The binder covered a mostly helical surface of an ArnR1-like winged helix-turn-helix domain-containing protein from Methanosarcinaceae. Arginines and lysines on the helices and an adjoining loop lay beside a hydrophobic patch and an edge lined with glutamates.

Target sequence: MIHLGGINIKRRSKTDIAEEILKVAMNGANKTHIVNEANINFNIASRYLEMLNEKELIKHENGFFITTDKGKIFHGIAKELKL

Starting antibody Fv: VH: EVQLVESGGGLVQPGGSLRLSCAASGFTLSDFMTNWVRQAPGKGLEWVGEIEAGNPSPTTHYAESVKGRFTISRDDSKNSLYLQMNSLKTEDTAVYYCAREDFDTSSDSDSDNDNVPWGQGTTVTVSS VL: DIVMTQTPLSLSVTPGQPASISCKSSQSLSLGPIFGFLNWVLQKPGQSPQRLIYEVSKRDSGVPDRFSGSGSGTDFTLKISRVEAEDVGVYYCMQDDSLFTFGQGTKLEIK

Predicted complex (target, then binder):
């Protein structure tokens, strides 16, 4: 017997998406790279990058995004909370 | 102007079906995760389900209380969200709202796209 | 799923006096003021819900500064420094980190 309707596909939380963006941008990434690697659309990526930049977790220079030292700390804590 | 307008509510008997609509204006629905939220008379707000941003086959998720009975869909050509409600129970009596996530995917930095007011809702009454 | 628990469920306040509403989540929503997915929503009598506070402590446009949000981790608070008649309604905390889940609501009345 195959049960298809009872399987819950786990949705990524906003914290999961933020953590993934910080991971992708550890060594620098442009927005297109972030969109592809974090598996999100361009508009979602833009909103997250704006928020992360405002919180000083990521910095933006000439179209590239680089996770800050503060962002690396946050990424480590966010990853641990998923345990 | 950014707006969500719910419609399609009415009186229906237990076991019946009803389809609710939510028309969006001022933004593209498929760019955002959108939700159905309901409020039973005298009760609090209860999340019903969501449809994720993107195309062509966005994922849906449902509250356990409606899973298997309710289906969320989106028609991008009409910029509209739908809630198909089957096997209705008296416990489904509520005002139904559609809501967009505040996490706006637009590149507008002035935040007006971040706060979509809730609509007036549409009332569903399930009664013998 | 993240469960949101509000206290008190009902609050009766003399005009001009402060009010405080507590919200506790079953999972951490923030790491202090740096990052948070905790919102406060007000539903005034006969009206649709409206957001007051987002990201724990940020007031939406047009929300008076007598409203303040605070908290971190699993514990969050909405404070009204001086309650006015227009503040009556039901206050919900809501998390939007993973799906949407609401607290039970706190009904604020003027005594």
């Amino acid at each position: 017997m195959i049960h298809l309707g009872g399987i819950n596909i786990k949705r990524r939380s906003k914290t999961d998406i933020a953590e993934e963006i910080l991971k992708v941008a550890m060594n620098g990434a442009n927005k297109t790279h972030i969109v592809n690697e974090a598996n999100i659309n361009f508009n979602i990526a833009s909103r997250y990058l704006e928020m992360l930049n405002e919180k000083e977790l990521i910095k933006h220079e000439n179209g590239f995004f680089i996770t800050t030292d503060k962002g690396k700390i946050f990424h480590g804590i966010a990853k641990e909370l998923k345990l | 102007e950014v707006q969500l307008v719910e419609s399609g509510g009415g009186l229906v008997q237990p076991g019946g079906s009803l389809r609710l609509s939510c028309a969006a204006s001022g933004f593209t629905l498929s760019d955002f995760m959108t939700n159905w939220v309901r409020q039973a008379p005298g009760k609090g707000l209860e999340w019903v389900g969501e449809i994720e941003a993107g195309n062509p086959s966005p994922t849906t998720h449902y509250a356990e209380s409606v899973k298997g009975r309710f289906t969320i869909s989106r028609d991008d050509s009409k910029n509209s969200l739908y809630l198909q409600m089957n096997s209705l129970k008296t416990e489904d009596t509520a005002v139904y709202y559609c809501a967009r996530e505040d996490f706006d995917t637009s590149s507008d930095s002035d935040s007006d796209n971040d706060n979509v007011p809730w609509g007036q809702g549409t009332t569903v009454t399930v009664s013998s | 799923d993240i469960v949101m628990t509000q206290t008190p469920l009902s609050l009766s306040v003399t005009p001009g006096q402060p009010a405080s509403i507590s919200c506790k989540s079953s999972q951490s929503l923030s790491l202090g003021p740096i990052f948070g997915f905790l919102n406060w929503v007000l539903q005034k009598p006969g009206q649709s819900p409206q957001r007051l506070i987002y990201e724990v402590s940020k007031r939406d446009s047009g929300v008076p500064d007598r409203f303040s949000g605070s908290g971190s981790g699993t514990d969050f608070t909405l404070k009204i420094s001086r309650v006015e008649a227009e503040d009556v309604g039901v206050y919900y905390c809501m998390q939007d980190d993973s799906l949407f889940t609401f607290g039970q609501g706190t009904k604020l009345e003027i005594k």

Every binding verdict here rested on a computed assessment of predicted structures, with nothing measured. Residues were numbered sequentially along each chain, not by an antibody scheme. Binder residues are marked heavy-chain or light-chain, and all others are the target's. Each candidate was built from and compared with the best design so far, called the template.

Arginine in place of heavy-chain Met33, in CDR-H1, was predicted to stabilize the complex. Methionine had only grazed Arg11, whereas arginine hydrogen-bonded to the backbone of Arg12. That bond may have outweighed the cost of bringing a positive charge near Arg11. This candidate became the template.

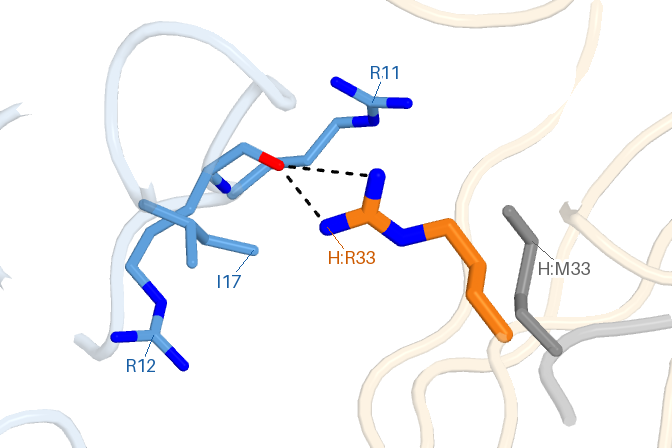
Arginine (orange) in place of heavy-chain Met33 (gray), with target residues Arg11, Arg12 and Ile17 in blue. Throughout, dashed lines are the polar contacts of just the one model drawn; a bond that most other predictions lack is treated as absent in the text.

With glutamate in place of heavy-chain Arg33 and leucine in place of light-chain Phe35, the candidate was expected to bind about as tightly as the template. Glutamate traded the Arg12 bond for salt bridges to Arg11 and Lys14. In CDR-L1, leucine kept the packing against Met51 and Lys55 and added Phe74. Gains and losses may have balanced, and neither replacement was kept.

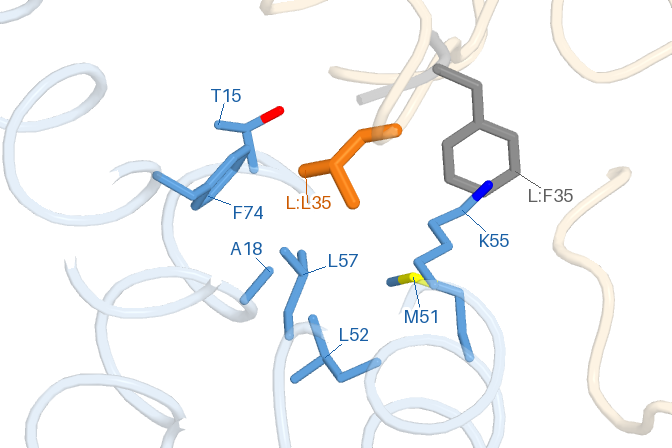
Leucine in place of light-chain Phe35, with target Met51, Lys55 and Phe74.

Isoleucine in place of heavy-chain Phe103, in CDR-H3, showed far better predicted binding. Both side chains lay against Lys14, Arg47, Tyr48 and Met51, so the contacts did not explain the gain. Perhaps the smaller, branched group fitted there more easily than a rigid ring. It was carried forward.

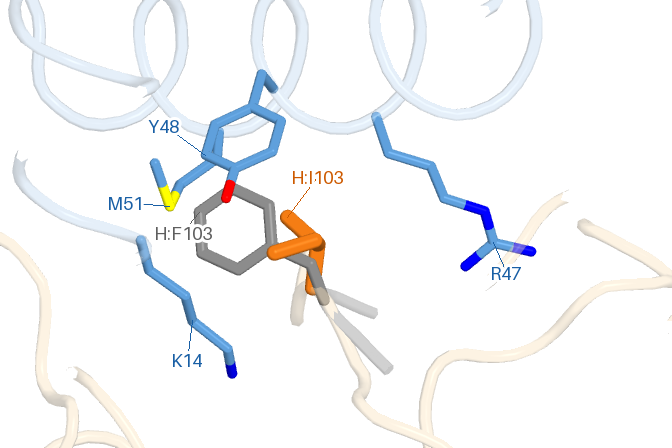
Isoleucine in place of heavy-chain Phe103, with target Lys14, Arg47, Tyr48 and Met51.

Leucine in place of heavy-chain Asp112 was predicted to make a poorer binder than the template. This CDR-H3 aspartate had formed a salt bridge with Arg47, which the uncharged leucine scarcely reached. A hydrophobic group seemed a poor exchange beside that charge, and aspartate stayed.

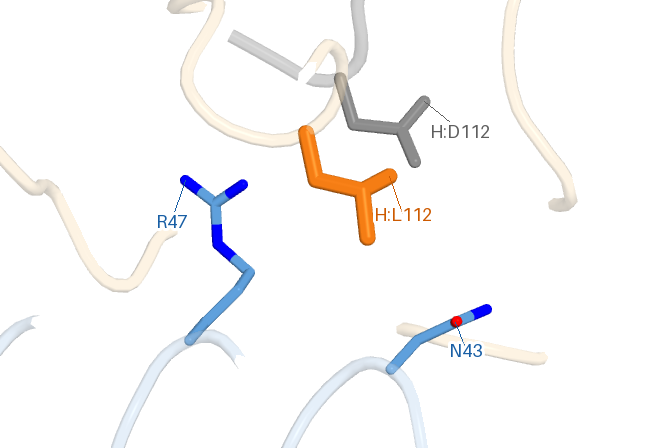
Leucine in place of heavy-chain Asp112, with target Asn43 and Arg47.

With tyrosine in place of heavy-chain Ala53 and glutamine in place of heavy-chain Asp112, computed affinity was essentially neither gained nor lost. In CDR-H2, alanine had brushed Asn41, while tyrosine hydrogen-bonded to Arg12 and the Asn39 backbone and rested on Ile40. Glutamine gave up the Arg47 salt bridge and found no lasting partner. The effects may have cancelled, and the template stood.

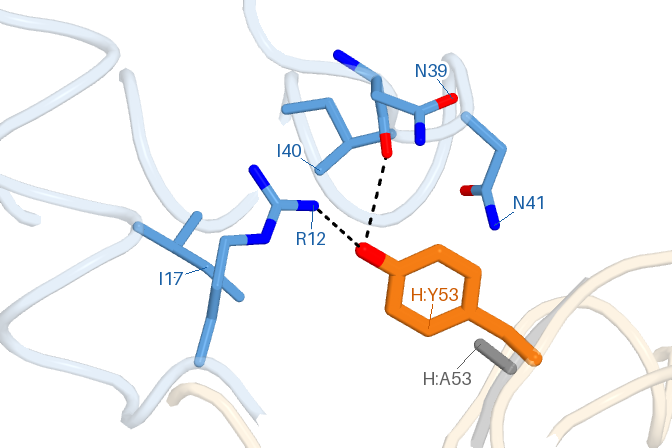
Tyrosine in place of heavy-chain Ala53, with target Arg12, Asn39, Ile40 and Asn41.

With glutamate in place of heavy-chain Arg33 on its own, modelled engagement faded sharply. A salt bridge to Arg11 appeared, but the Arg12 backbone bond went, as did heavy-chain Asp31's backbone bond to Asn41 and heavy-chain Phe32's packing on Ile44. Arginine, which was retained, may have helped seat CDR-H1. Its value seemed to depend on context, since glutamate had been tolerated alongside light-chain Leu35 and heavy-chain Phe103.

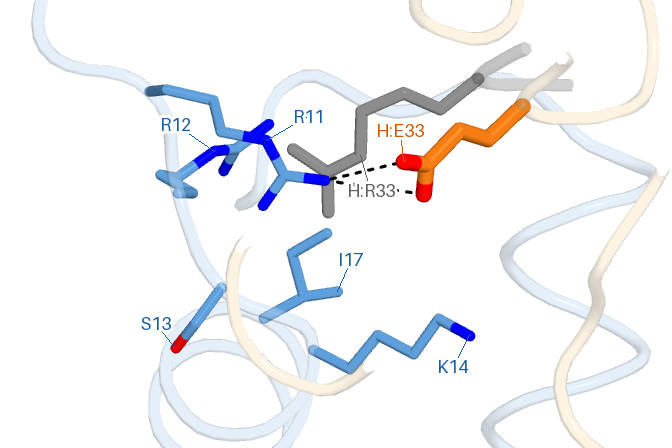
Glutamate in place of heavy-chain Arg33, with target Arg11, Arg12 and Lys14.

Glutamate in place of both heavy-chain Asp102 and heavy-chain Asn113, in CDR-H3, stabilized the modelled complex. The former position kept its backbone hydrogen bond to Lys14. At the latter, a glancing contact with Arg47 became a salt bridge and a backbone hydrogen bond. That charge pairing was a plausible source of the gain, although neither replacement was tested alone. Both entered the template.

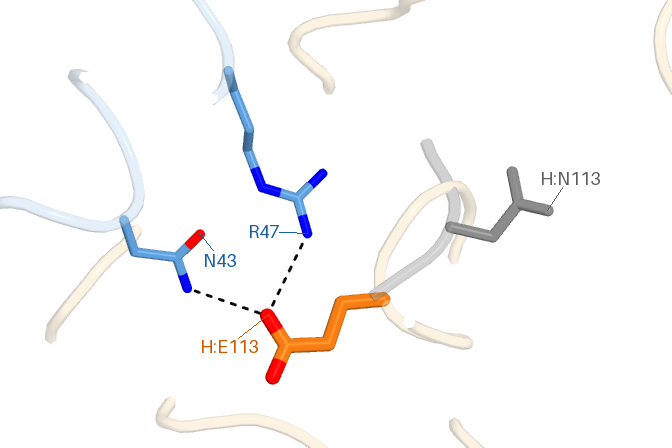
Glutamate in place of heavy-chain Asn113, with target Asn43 and Arg47.

The candidate with tryptophan in place of both heavy-chain Glu113 and light-chain Leu99 was expected to bind less tightly. The heavy-chain ring leaned on Arg47 without the salt bridge or backbone bond, and the CDR-L3 ring met Arg11 as leucine had. Lost polar contacts or added bulk could have been responsible. Both replacements were dropped.

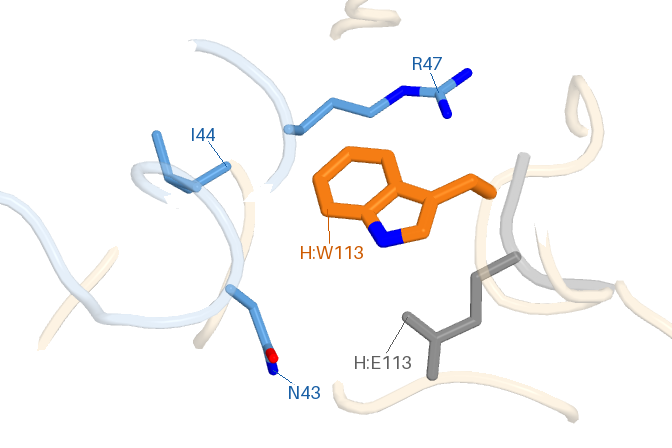
Tryptophan in place of heavy-chain Glu113, with target Asn43, Ile44 and Arg47.

Asparagine in place of light-chain Asp97, in CDR-L3, showed essentially unchanged predicted binding. The similarly shaped amide preserved the hydrogen bonds to the backbone of Lys14 and Thr15 and to the Thr15 side chain, suggesting that charge was dispensable here. Light-chain Phe35 lost some packing without evident cost. The template kept aspartate.

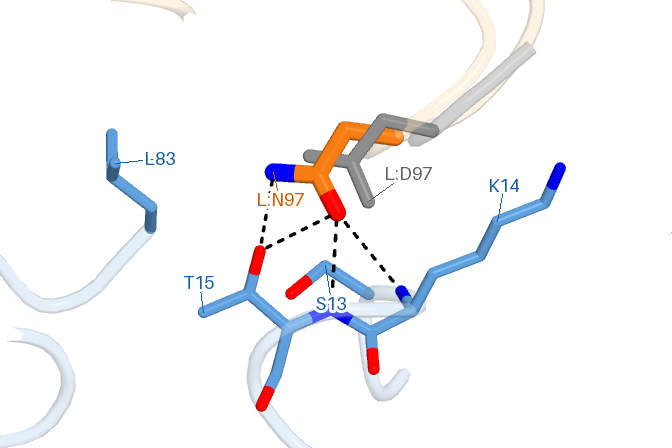
Asparagine in place of light-chain Asp97, with target Ser13, Lys14 and Thr15.

Asparagine in place of heavy-chain Thr105 and glutamine in place of heavy-chain Ser107 were predicted to leave the binder about as good as before. In CDR-H3, asparagine lost threonine's contact with Met51 but stayed against Glu50 and hydrogen-bonded to it. Glutamine surrendered serine's bonds to Glu50 and Glu54, while light-chain Lys58 gained a salt bridge to Glu54. The acidic edge apparently accepted other polar arrangements, but the pair was not adopted.

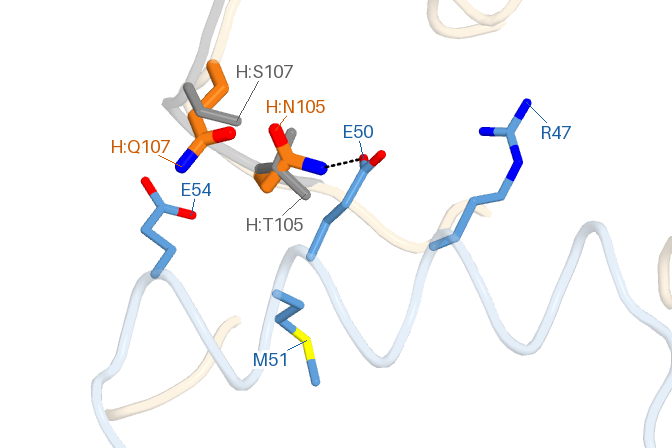
Asparagine in place of heavy-chain Thr105 and glutamine in place of heavy-chain Ser107, with target Glu50, Met51 and Glu54.

With asparagine in place of heavy-chain Asp31 and leucine in place of light-chain Phe37, much predicted affinity was lost. Asparagine held on to Asn43 but let go of Asn41, and neighbouring heavy-chain Phe32 left Ile44. In CDR-L1, leucine reached Lys14 but not Met51, where the ring had spanned both. Either change could have loosened the fit, and the template was retained.

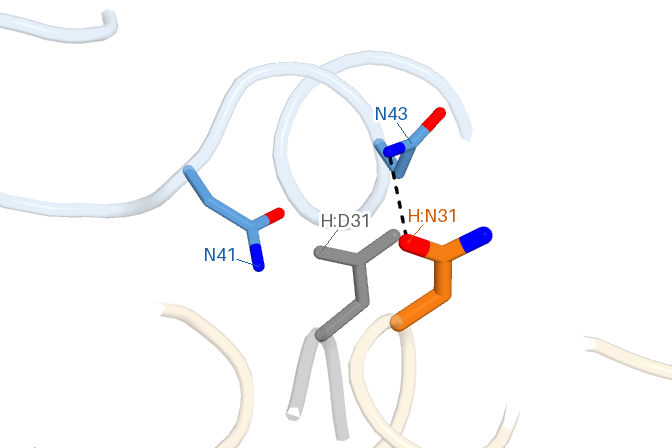
Asparagine in place of heavy-chain Asp31, with target Asn41 and Asn43.

With lysine in place of light-chain Leu31 and asparagine in place of light-chain Asp97, modelled engagement remained about steady. Lysine lay against Thr15 as the CDR-L1 leucine had, probably through its hydrocarbon stem, and asparagine again preserved the bonds to Lys14 and Thr15. Neither was carried forward.

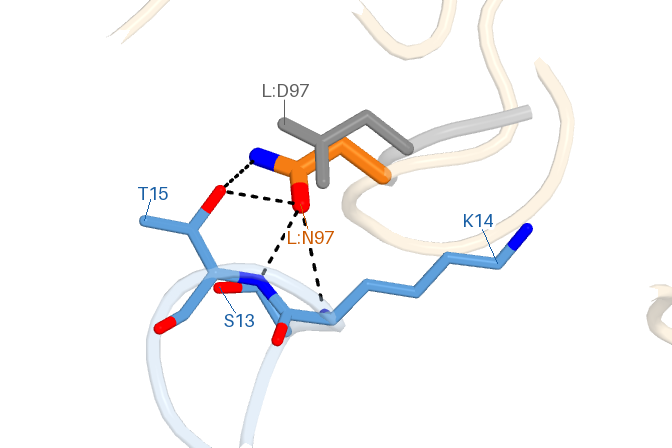
Asparagine in place of light-chain Asp97, with target Ser13, Lys14 and Thr15.

Threonine in place of light-chain Asp96, in CDR-L3, was predicted to destabilize the complex greatly. Aspartate had packed against Lys14 and formed a salt bridge with it, whereas threonine offered only hydrogen bonds. Heavy-chain Ser107 also lost its backbone bond to Glu54. A neutral hydroxyl was apparently no substitute for a negative charge beside this lysine, and aspartate stayed.

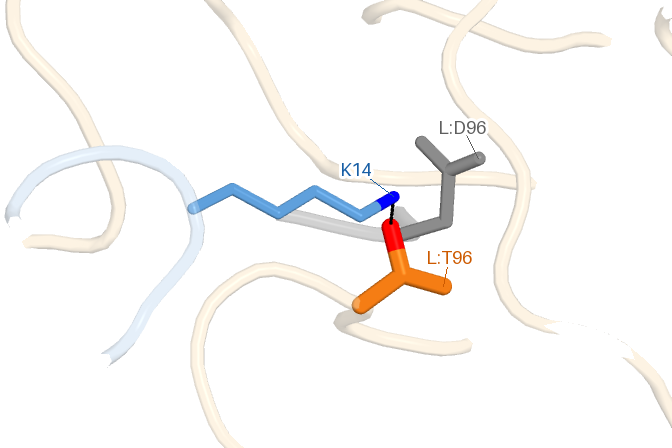
Threonine in place of light-chain Asp96, with target Lys14.

The candidate with glutamate in place of heavy-chain Arg33 and leucine in place of light-chain Asp97 was expected to bind far less tightly. It could not be placed reliably on the target, so its contacts were unknown. Leucine's side chain could not have reproduced aspartate's hydrogen bonds to Lys14 and Thr15, but the glutamate had already been costly alone, leaving leucine's share unclear. The pair was discarded.

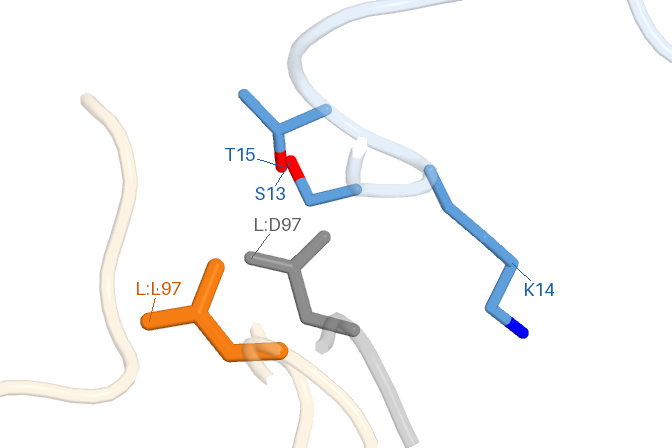
Leucine in place of light-chain Asp97, laid onto the earlier design's pose, with target Ser13, Lys14 and Thr15.

Tyrosine in place of heavy-chain Thr105 showed far poorer computed binding. The ring kept threonine's packing on Glu50 and Met51 and added Arg47, yet heavy-chain Ser106 lost its hydrogen bonds to Glu54, and heavy-chain Ser107 its bond to Glu50. The bulk may have pushed this stretch of CDR-H3 off the acidic edge. Threonine remained.

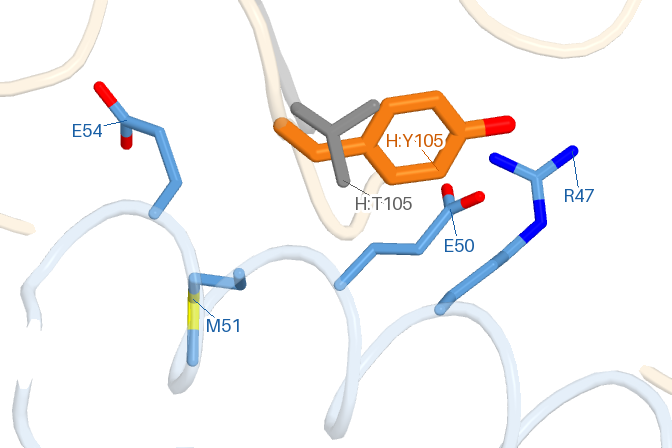
Tyrosine in place of heavy-chain Thr105, with target Arg47, Glu50, Met51 and Glu54.

Serine in place of heavy-chain Thr105 and asparagine in place of light-chain Asp97 were predicted to leave binding much as it was. Serine lost Met51 but stayed against Glu50 and added a hydrogen bond to it, while asparagine maintained the bonds to Lys14 and Thr15. A small polar group seemed sufficient beside Glu50. The template did not change.

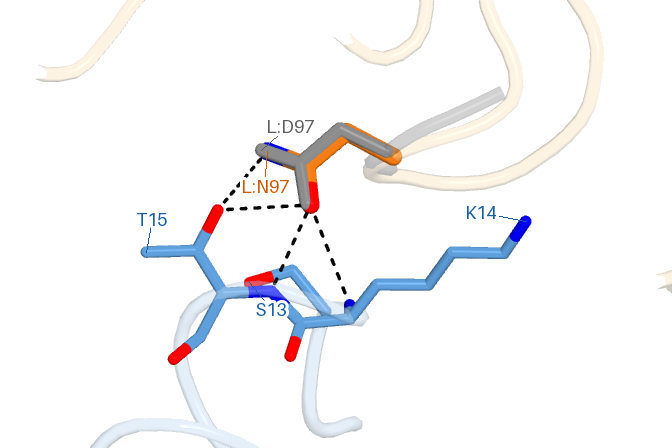
Asparagine in place of light-chain Asp97, with target Ser13, Lys14 and Thr15.

As a result of glutamate in place of heavy-chain Arg33 and aspartate in place of heavy-chain Glu52, predicted affinity fell steeply. Both new acids formed salt bridges with Arg11, which the original CDR-H2 glutamate had hardly reached. However, the Arg12 backbone bond disappeared, light-chain Phe35 left Ala18, and light-chain Phe37 left Met51. Extra charge pairing at Arg11 apparently could not cover those losses, and the candidate was set aside.

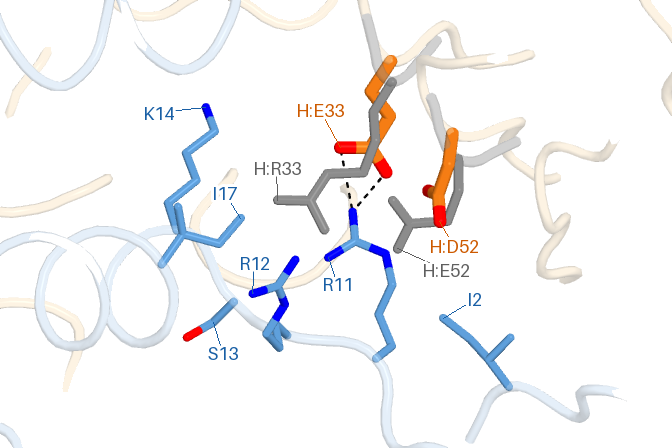
Glutamate in place of heavy-chain Arg33 and aspartate in place of heavy-chain Glu52, with target Arg11, Arg12 and Lys14.

With aspartate in place of light-chain Phe37, modelled engagement faded. The ring had rested on Lys14 and Met51, whereas the short acid merely skimmed Thr15 and made no salt bridge to the lysine. This position seemed to call for nonpolar surface despite the positive charge nearby, and phenylalanine was kept.

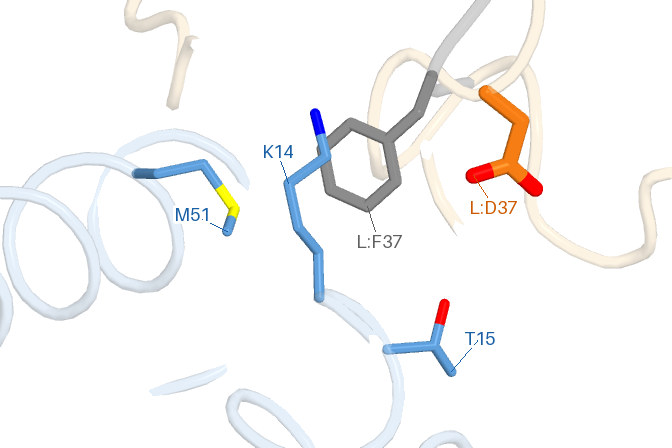
Aspartate in place of light-chain Phe37, with target Lys14, Thr15 and Met51.

The best design overall carried four replacements, all heavy-chain: arginine in place of Met33, glutamate in place of Asp102, isoleucine in place of Phe103 and glutamate in place of Asn113. It was predicted to bind far better than the starting Fv, and its interface was modelled with confidence.

Final sequence: VH: EVQLVESGGGLVQPGGSLRLSCAASGFTLSDFRTNWVRQAPGKGLEWVGEIEAGNPSPTTHYAESVKGRFTISRDDSKNSLYLQMNSLKTEDTAVYYCAREEIDTSSDSDSDEDNVPWGQGTTVTVSS VL: DIVMTQTPLSLSVTPGQPASISCKSSQSLSLGPIFGFLNWVLQKPGQSPQRLIYEVSKRDSGVPDRFSGSGSGTDFTLKISRVEAEDVGVYYCMQDDSLFTFGQGTKLEIK

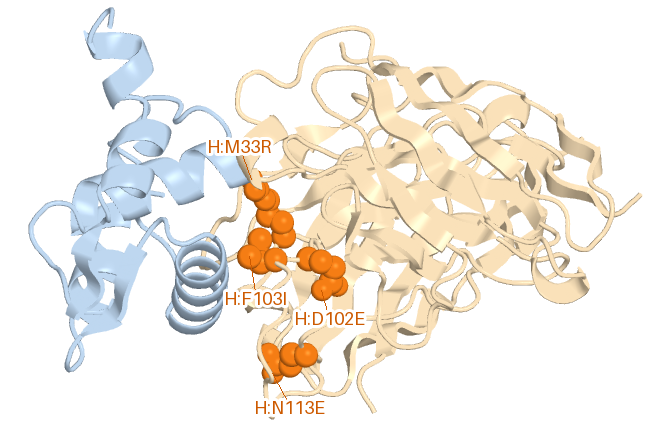
The whole final complex, with the target pale blue, the binder pale orange and the side chains that differ from the start as orange spheres.

The predictions favored a binder that surrounded Lys14 with several kinds of chemistry: an acid at light-chain 96, a hydrogen-bonding aspartate or asparagine at light-chain 97, and a compact, branched hydrophobe at heavy-chain 103. They favored phenylalanine at light-chain 37, spanning Lys14 and Met51, while light-chain Phe35 covered the adjoining hydrophobic patch. Near Arg47 they favored glutamate at heavy-chain 113, introduced together with glutamate at heavy-chain 102. In CDR-H1, the preferred arrangement had heavy-chain Arg33 reaching the Arg12 backbone and heavy-chain Asp31 against Asn41 and Asn43. Along Glu50 and Glu54, modestly sized polar side chains suited heavy-chain 105 to 107.

The predictions argued against threonine at light-chain 96, an acid at light-chain 37, a bulky ring at heavy-chain 105 and leucine at heavy-chain 112, as well as the paired tryptophans at heavy-chain 113 and light-chain 99. Matching charges was not enough on this largely basic surface: candidates with glutamate at heavy-chain 33 at best equalled the template and otherwise fared far worse, even when they gained salt bridges to Arg11.